Client: The target is a bacterial acetyltransferase with this sequence: MSQPLVNPGTVQIEDEVWLGEGVCVMPNVTIGKHSVIGSNAVVTKNIPPYSVAVGIPAKVIRQYNHETKGWERV

The starting antibody Fv, numbered sequentially along each chain, is: VH: EVQLVESGGDLVKPGGSLKLSCAASGFTLSIGALSWVRQTPDKRLEWVATIIVVLNRIYYPDSVKGRFTISRDNAKNTLYLQMSSLKSEDSAMYYCARSGEENINVLAYWGQGTLVTVSA VL: DIVMTQSPSSLTVTAGEKVTMSCTSSQSLYRPFLLIDYLTWYQQKPGQPPKVLIYWADERDSGVPDRFTGSGSGTDFTLTISSVQAEDLAVYYCQNSLVNSITFGGGTKLELK

Co-folded model of the target and the binder:
């Protein structure tokens, strides 16, 4: 007996990502390293590294500036 | 234009039941979070229930848990609050509110309210 | 539950004066990984529902005049009106905006002489 081939989308959570409680990540999304996702956010698009994203749909609201070594509002 | 219109407030006896409606227009219920908040006669604001429709997640404070049920009908674009085992301390103006998209915990849009009075 | 305490309960001032009111929470509303203080300020004029003024402690909502300023972090928050105008007569509420623990302060009533 064989099962049908299933090809679901993938979710990639890179190193040191923090997901708040109840985050939903859609298929074929990558969350970049060192990013933070707020509780109950729905991630529908890739999130760049070193970012804070919140909401439904999730939007980046902070990004780390490596030159100033600080988080910036976007 | 976002609008929320509450209805169904009435005078009821203790132990009674009542179902409130909130007709939404200008948005679909899947955007953000939807809440019921009440204002008691002494003007205090009390959160009553929240639903995040796209996630089907529901939250209640302990004061109403087990007695109140938030629900929705997506086809009618309507939010509901089923109240049972009503007490005099449930007397209030009941508001329906919608969050912003980014700020799902911020109550960005409010209706004008519907009055519930629980009295013998 | 997070208890929100506002002071003073009422203020009476002259138009044009600076007004400051405080809100404290029994637990920190700051989430360091998100860089957000989950504190919201509302204005409620007589006969109207509340209206958002400031979210995330210091972000002014769209259309809110720049005389309204939110500040503070953690457990201690302040709303400042730099020059009070007649239309600012209202009750002001702070709110813990955390997902499943939403609570409101008791309000500060602002009146003009």
């Amino acid at each position: 007996m064989s099962q049908p081939l299933v090809n679901p989308g993938t979710v990639q959570i890179e190193d040191e990502v923090w997901l708040g409680e109840g985050v939903c990540v859609m298929p074929n999304v990558t969350i970049g390293k060192h990013s933070v996702i707020g509780s109950n956010a729905v991630v529908t698009k890739n999130i760049p590294p070193y970012s804070v994203a919140v909401g439904i749909p999730a939007k980046v609201i902070r990004q780390y500036n490596h030159e100033t070594k600080g988080w910036e509002r976007v | 234009e976002v609008q929320l219109v509450e209805s169904g407030g009435d005078l009821v006896k203790p132990g009674g039941s009542l179902k409130l409606s909130c007709a939404a227009s200008g948005f679909t219920l899947s955007i953000g979070a939807l809440s019921w908040v009440r204002q008691t006669p002494d003007k205090r604001l009390e959160w009553v229930a929240t639903i995040i429709v796209v996630l089907n997640r529901i939250y209640y404070p302990d004061s109403v848990k087990g007695r109140f049920t938030i629900s929705r009908d997506n086809a009618k674009n309507t939010l509901y609050l089923q109240m049972s085992s009503l007490k005099s301390e449930d007397s209030a103006m009941y508001y329906c509110a919608r969050s912003g998209e980014e700020n799902i915990n911020v109550l960005a849009y409010w209706g004008q309210g519907t009055l519930v009075t629980v009295s013998a | 539950d997070i208890v929100m305490t506002q002071s003073p309960s009422s203020l009476t001032v002259t138009a044009g004066e600076k007004v400051t009111m405080s809100c404290t929470s029994s637990q920190s509303l700051y989430r360091p990984f998100l860089l957000i203080d989950y504190l919201t300020w509302y204005q409620q004029k007589p006969g109207q529902p509340p209206k958002v003024l400031i979210y995330w402690a210091d972000e002014r909502d769209s259309g809110v005049p720049d005389r309204f300023t939110g500040s503070g972090s953690g457990t201690d928050f302040t709303l400042t009106i730099s020059s009070v105008q007649a239309e600012d007569l209202a009750v002001y509420y702070c709110q813990n905006s955390l997902v499943n623990s939403i609570t409101f302060g008791g309000g500060t009533k602002l009146e003009l002489k």

How does it sit?

Consultant: All structures and binding changes here are computed, not measured. VH Ile52, Val54, Leu55 and Ile104 cover a patch around target Asn40 and Ile56. VH Arg57 hydrogen-bonds to target Gly22 and Asn40, and VH Glu101 pairs with target Lys59. VL residues 33 to 36 and Trp56 meet a largely hydrophobic surface including target Trp18, Val36, Ile61 and Trp71, while VL Asp58 and Glu59 form salt bridges with target Arg73.

Client: How does VH p.Glu101Gln, in CDR-H3, affect the bound state?

Consultant: Its predicted stability is essentially unaltered. Glutamine keeps the backbone hydrogen bond to target Ile56 and gives up the Lys59 salt bridge, but it hydrogen-bonds to the target's Pro57 backbone. VH Glu102 takes over the bridge, which may compensate. The starting design remains the reference, our best so far.

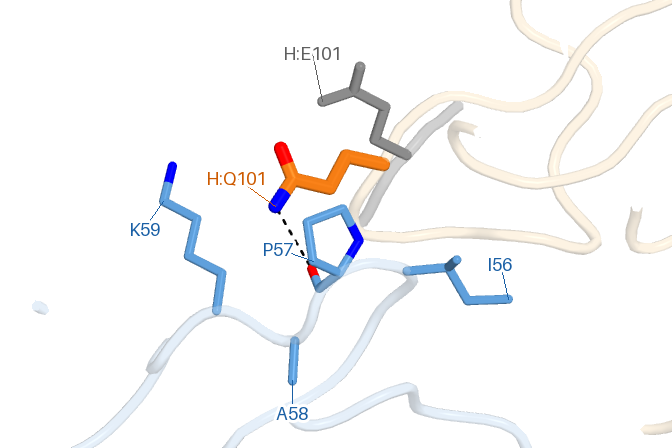
VH p.Glu101Gln by target Ile56, Pro57 and Lys59, with the old side chain gray, the new orange and the target blue. Each close-up shows one of several predicted models, with close polar atoms joined by dashes; the text goes by what most predictions agree on, which may be fewer bonds.

Client: Would VH p.Leu55Lys, in CDR-H2, strengthen the grip?

Consultant: No, the predicted grip weakens. Leucine rests against target Cys24, Asn40 and Val42, whereas the lysine variant has no reliable placement. A charge probably suits this mostly nonpolar patch poorly.

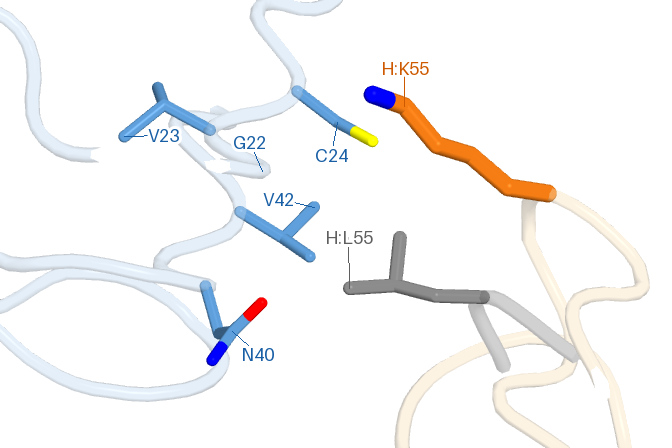
VH p.Leu55Lys near target Cys24, Asn40 and Val42.

Client: Which binds more tightly, VL p.Ile36Trp in CDR-L1 or the reference?

Consultant: The reference, by a wide predicted margin. Isoleucine lies against target Ile61, and with tryptophan the binding arrangement becomes uncertain. The bulky ring may simply not fit.

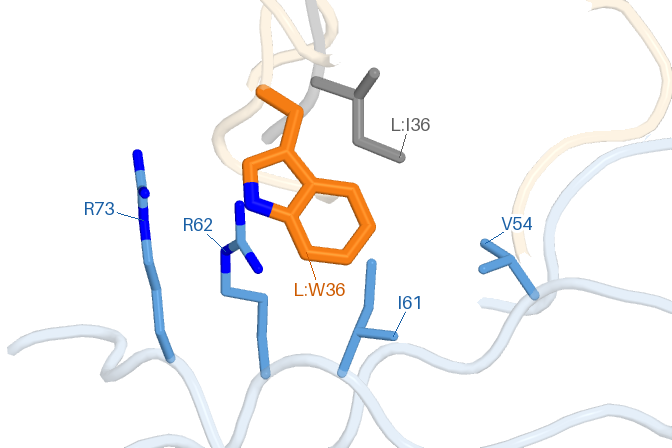
VL p.Ile36Trp, overlaid on the earlier pose, near target Val54, Ile61, Arg62 and Arg73.

Client: What does VH p.Tyr59Met, in CDR-H2, do to the complex?

Consultant: It is predicted to destabilise it. Tyrosine only grazes target Asn40, yet the methionine variant finds no dependable pose. Such a light contact hardly explains the loss, though the ring or its hydroxyl may matter.

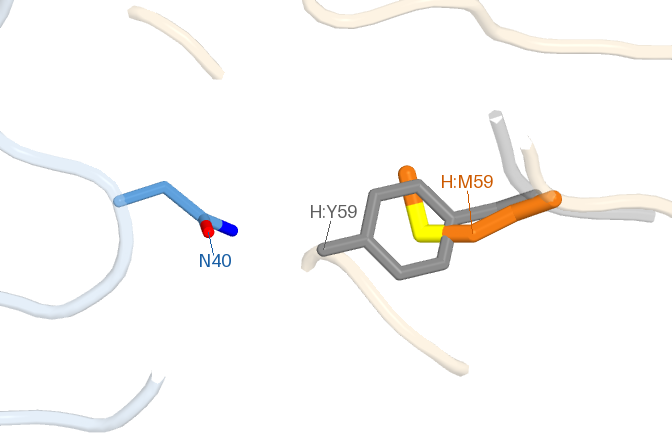
VH p.Tyr59Met beside target Asn40.

Client: Would VH p.Arg57Ile, in the same loop, tighten the hold?

Consultant: No, the modelled hold is far weaker. Arginine lies against target Gly22 and hydrogen-bonds to its backbone and to Asn40. Isoleucine's side chain can make neither bond, which plausibly explains why the variant cannot be placed with confidence.

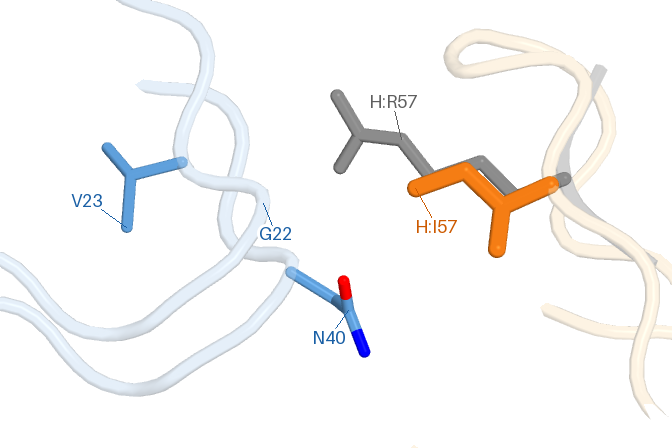
VH p.Arg57Ile near target Gly22, Val23 and Asn40.

Client: Compare VH p.Glu102Gly, in CDR-H3, with the reference: which binds more tightly?

Consultant: The variant is predicted to, and becomes the reference. Glutamate only brushes target Val54, Gly55 and Lys59, and glycine stays loosely near Val54 and Gly55. No new contact explains the gain. Perhaps the loop is better off without a charge that has no firm partner.

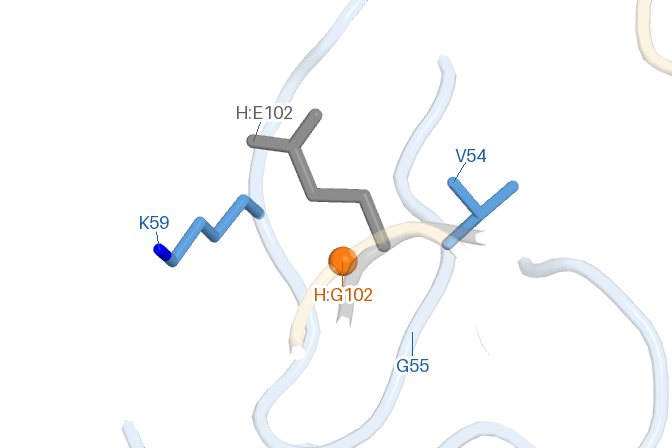
VH p.Glu102Gly near target Val54, Gly55 and Lys59.

Client: How would you characterise the impact of VH p.Ile104Phe, also in CDR-H3?

Consultant: The modelled bound state is strongly destabilised. Phenylalanine keeps isoleucine's contacts with target Gly55 and Ile56 and adds Asn40. However, VH Val54 shifts from target Ile56 to Val42, and VH Glu101 loses its backbone bond to Ile56. The ring seems to displace its neighbours, so extra contact need not mean a better fit.

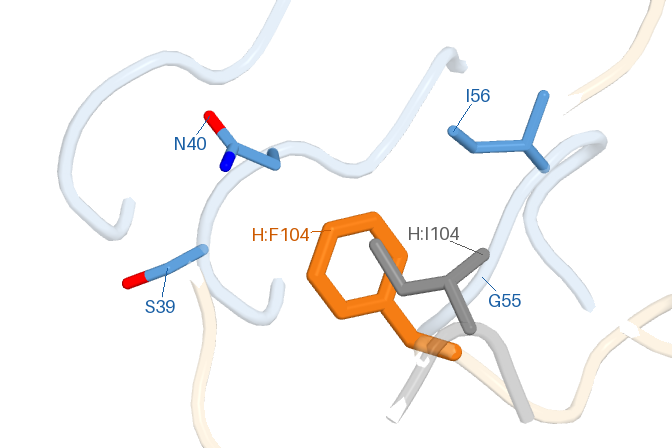
VH p.Ile104Phe among target Ser39, Asn40, Gly55 and Ile56.

Client: Would VH p.Leu55Glu/p.Gly102Tyr/p.Ile104Leu strengthen binding?

Consultant: No, predicted binding falls sharply, and the pose is unresolved. The swaps put a charge by target Val42, a large ring by Val54 and Gly55, and a differently branched side chain by Ile56. The charge at VH 55 echoes the lysine result, but this step cannot apportion blame.

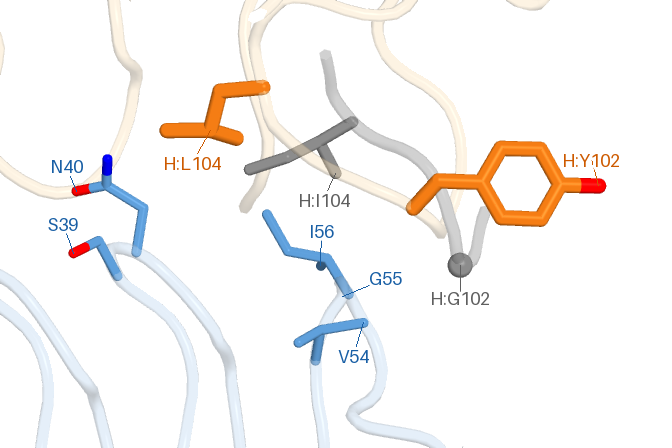
VH p.Gly102Tyr/p.Ile104Leu near target Asn40, Val54, Gly55 and Ile56.

Client: Which holds more tightly, the reference or VH p.Ile52Val with VL p.Leu35Val/p.Glu59Pro?

Consultant: The reference is predicted to, by far. In it, VH Ile52 touches target Asn40, VL Leu35 meets Trp71 and bonds through its backbone to Arg62, and VL Glu59 pairs with Arg73. The variant shortens both hydrophobic side chains, removes the acid and has no trustworthy pose. Any of these swaps could be responsible.

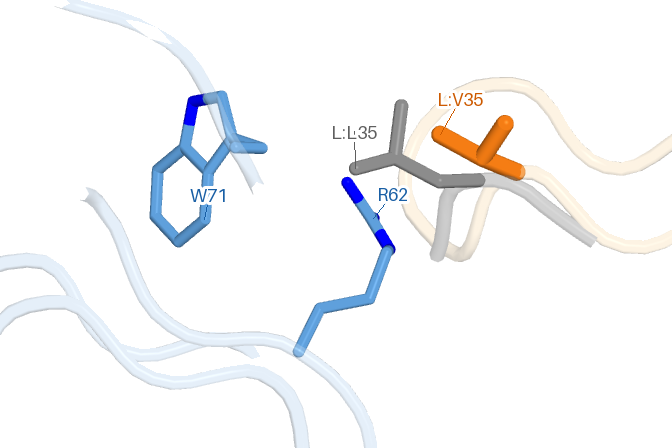
VL p.Leu35Val beside target Arg62 and Trp71.

Client: What is the effect of VH p.Val54Ile, in CDR-H2, on the bound state?

Consultant: Its computed stability hardly moves. Isoleucine keeps valine's contact with target Ile56 and also reaches Val42. There seems to be room for the extra carbon but little reward, so valine stays.

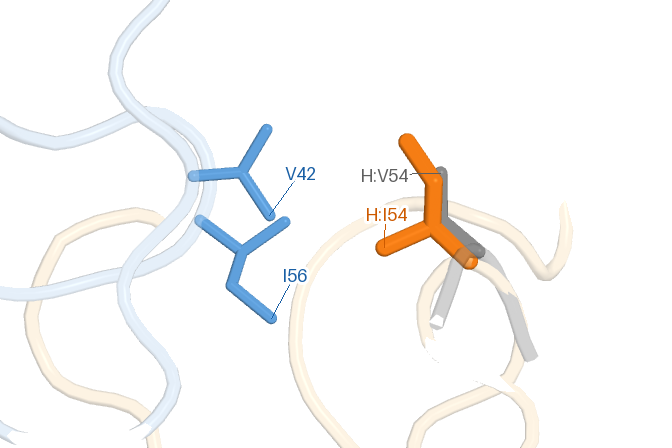
VH p.Val54Ile near target Val42 and Ile56.

Client: Would VL p.Phe33Lys, in CDR-L1, improve the grip?

Consultant: Yes, it strengthens predicted binding and is carried forward. Both side chains lie against target Trp18, so the contacts alone do not explain the gain. Lysine can lay its carbon chain along an aromatic ring while keeping its charge in water, which may suit this spot.

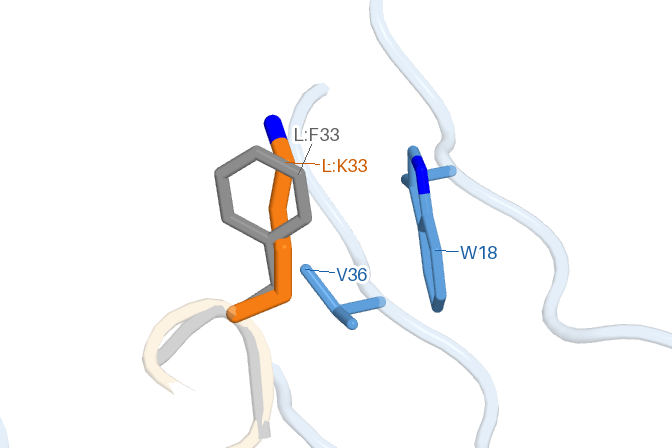
VL p.Phe33Lys near target Trp18 and Val36.

Client: Compare VH p.Ile31Asn/p.Gly102Asn plus VL p.Ile102Gln with the reference. Which binds more tightly?

Consultant: The variant, according to the predictions, so it is the new reference. Where glycine barely reached the target, VH Asn102 hydrogen-bonds to the Pro57 backbone and leans on Lys59. In CDR-H1, VH 31 loses a faint contact with target Ile56, and in CDR-L3, VL 102 has no lasting contact either way. VH Glu101 loses its backbone bond to Ile56, so that bond appears dispensable. The new bond is a tempting explanation, but no swap is isolated.

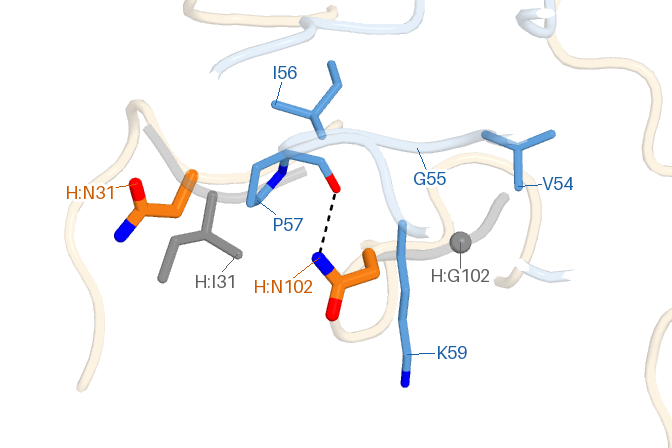
VH p.Ile31Asn/p.Gly102Asn near target Ile56, Pro57 and Lys59.

Client: How does VL p.Ser101Thr, in CDR-L3, affect the complex?

Consultant: It is predicted to be about as stable. Neither residue keeps contact with the target, so the added methyl probably has nothing to engage. Serine stays.

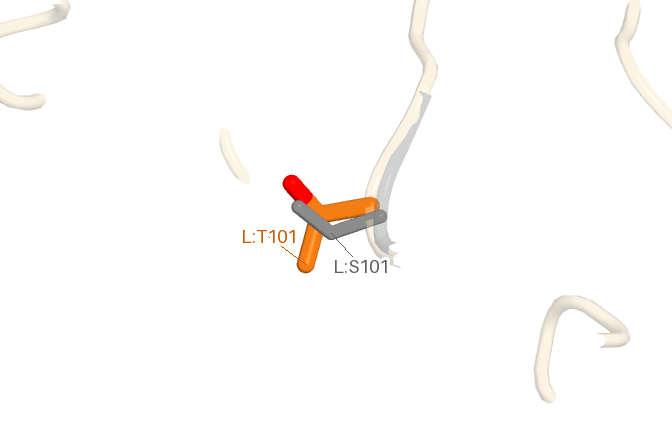
VL p.Ser101Thr, with no target residue close enough to draw.

Client: Would VH p.Ser99Ala, in CDR-H3, strengthen the grip?

Consultant: No, predicted binding stays roughly where it was, and the reference stands. Neither residue engages the target steadily, and the loop apparently manages without the hydroxyl.

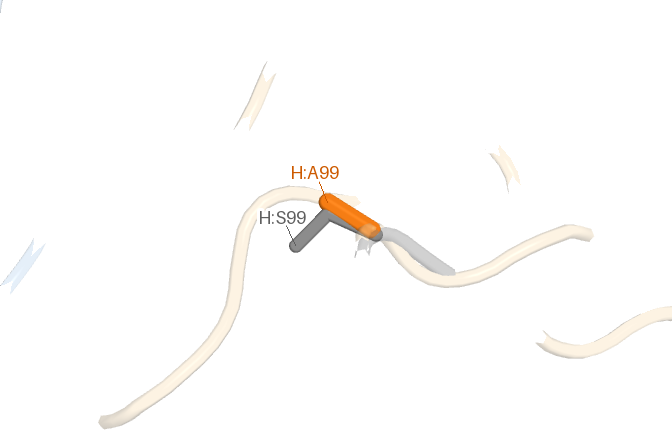
VH p.Ser99Ala, with no target residue within drawing range.

Client: And between VH p.Tyr59Glu, in CDR-H2, and the reference?

Consultant: The reference is expected to bind far more tightly. Its tyrosine now hydrogen-bonds to target Asn40, while glutamate makes no lasting target contact. VH Arg57 also leaves target Gly22 for a salt bridge with Glu21. Together with the methionine result, this suggests that tyrosine helps organise the contacts around Asn40.

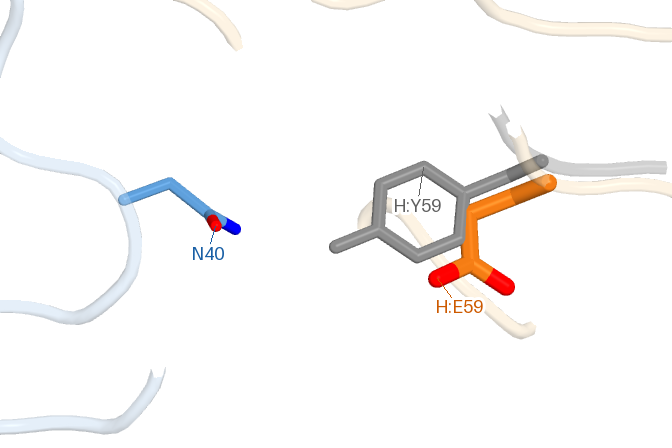
VH p.Tyr59Glu near target Asn40.

Client: Which design comes out best overall?

Consultant: The one carrying VH p.Ile31Asn/p.Glu102Asn and VL p.Phe33Lys/p.Ile102Gln. It is predicted to bind far better than the start, with a confidently modelled interface. Its sequence is: VH: EVQLVESGGDLVKPGGSLKLSCAASGFTLSNGALSWVRQTPDKRLEWVATIIVVLNRIYYPDSVKGRFTISRDNAKNTLYLQMSSLKSEDSAMYYCARSGENNINVLAYWGQGTLVTVSA VL: DIVMTQSPSSLTVTAGEKVTMSCTSSQSLYRPKLLIDYLTWYQQKPGQPPKVLIYWADERDSGVPDRFTGSGSGTDFTLTISSVQAEDLAVYYCQNSLVNSQTFGGGTKLELK

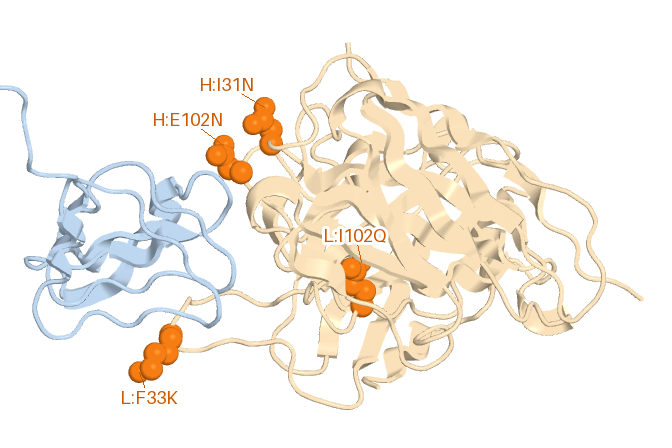
The final complex, with the target pale blue, the binder pale orange and side chains that differ from the start as orange spheres.

Client: What does this target want from a binder?

Consultant: Around target Gly22 and Asn40, the predictions favor the hydrogen-bonding side chains of VH Arg57 and Tyr59. They favor medium-sized aliphatic residues at VH 55, VH 104 and VL 36, against target Val42, Ile56 and Ile61 respectively, with valine or isoleucine at VH 54. Lysine is preferred to phenylalanine at VL 33, beside target Trp18. A small, neutral residue looks best at VH 102, though asparagine's support comes only from a combined step.

The final model also retains VH Ile52 on target Asn40, VL Leu34, Leu35 and Trp56 on the hydrophobic surface, and VL Asp58 and Glu59 at target Arg73, although no step tests these singly. The predictions argue against charge at VH 55, large rings at VH 104 or VL 36, and giving up VH Arg57 or Tyr59.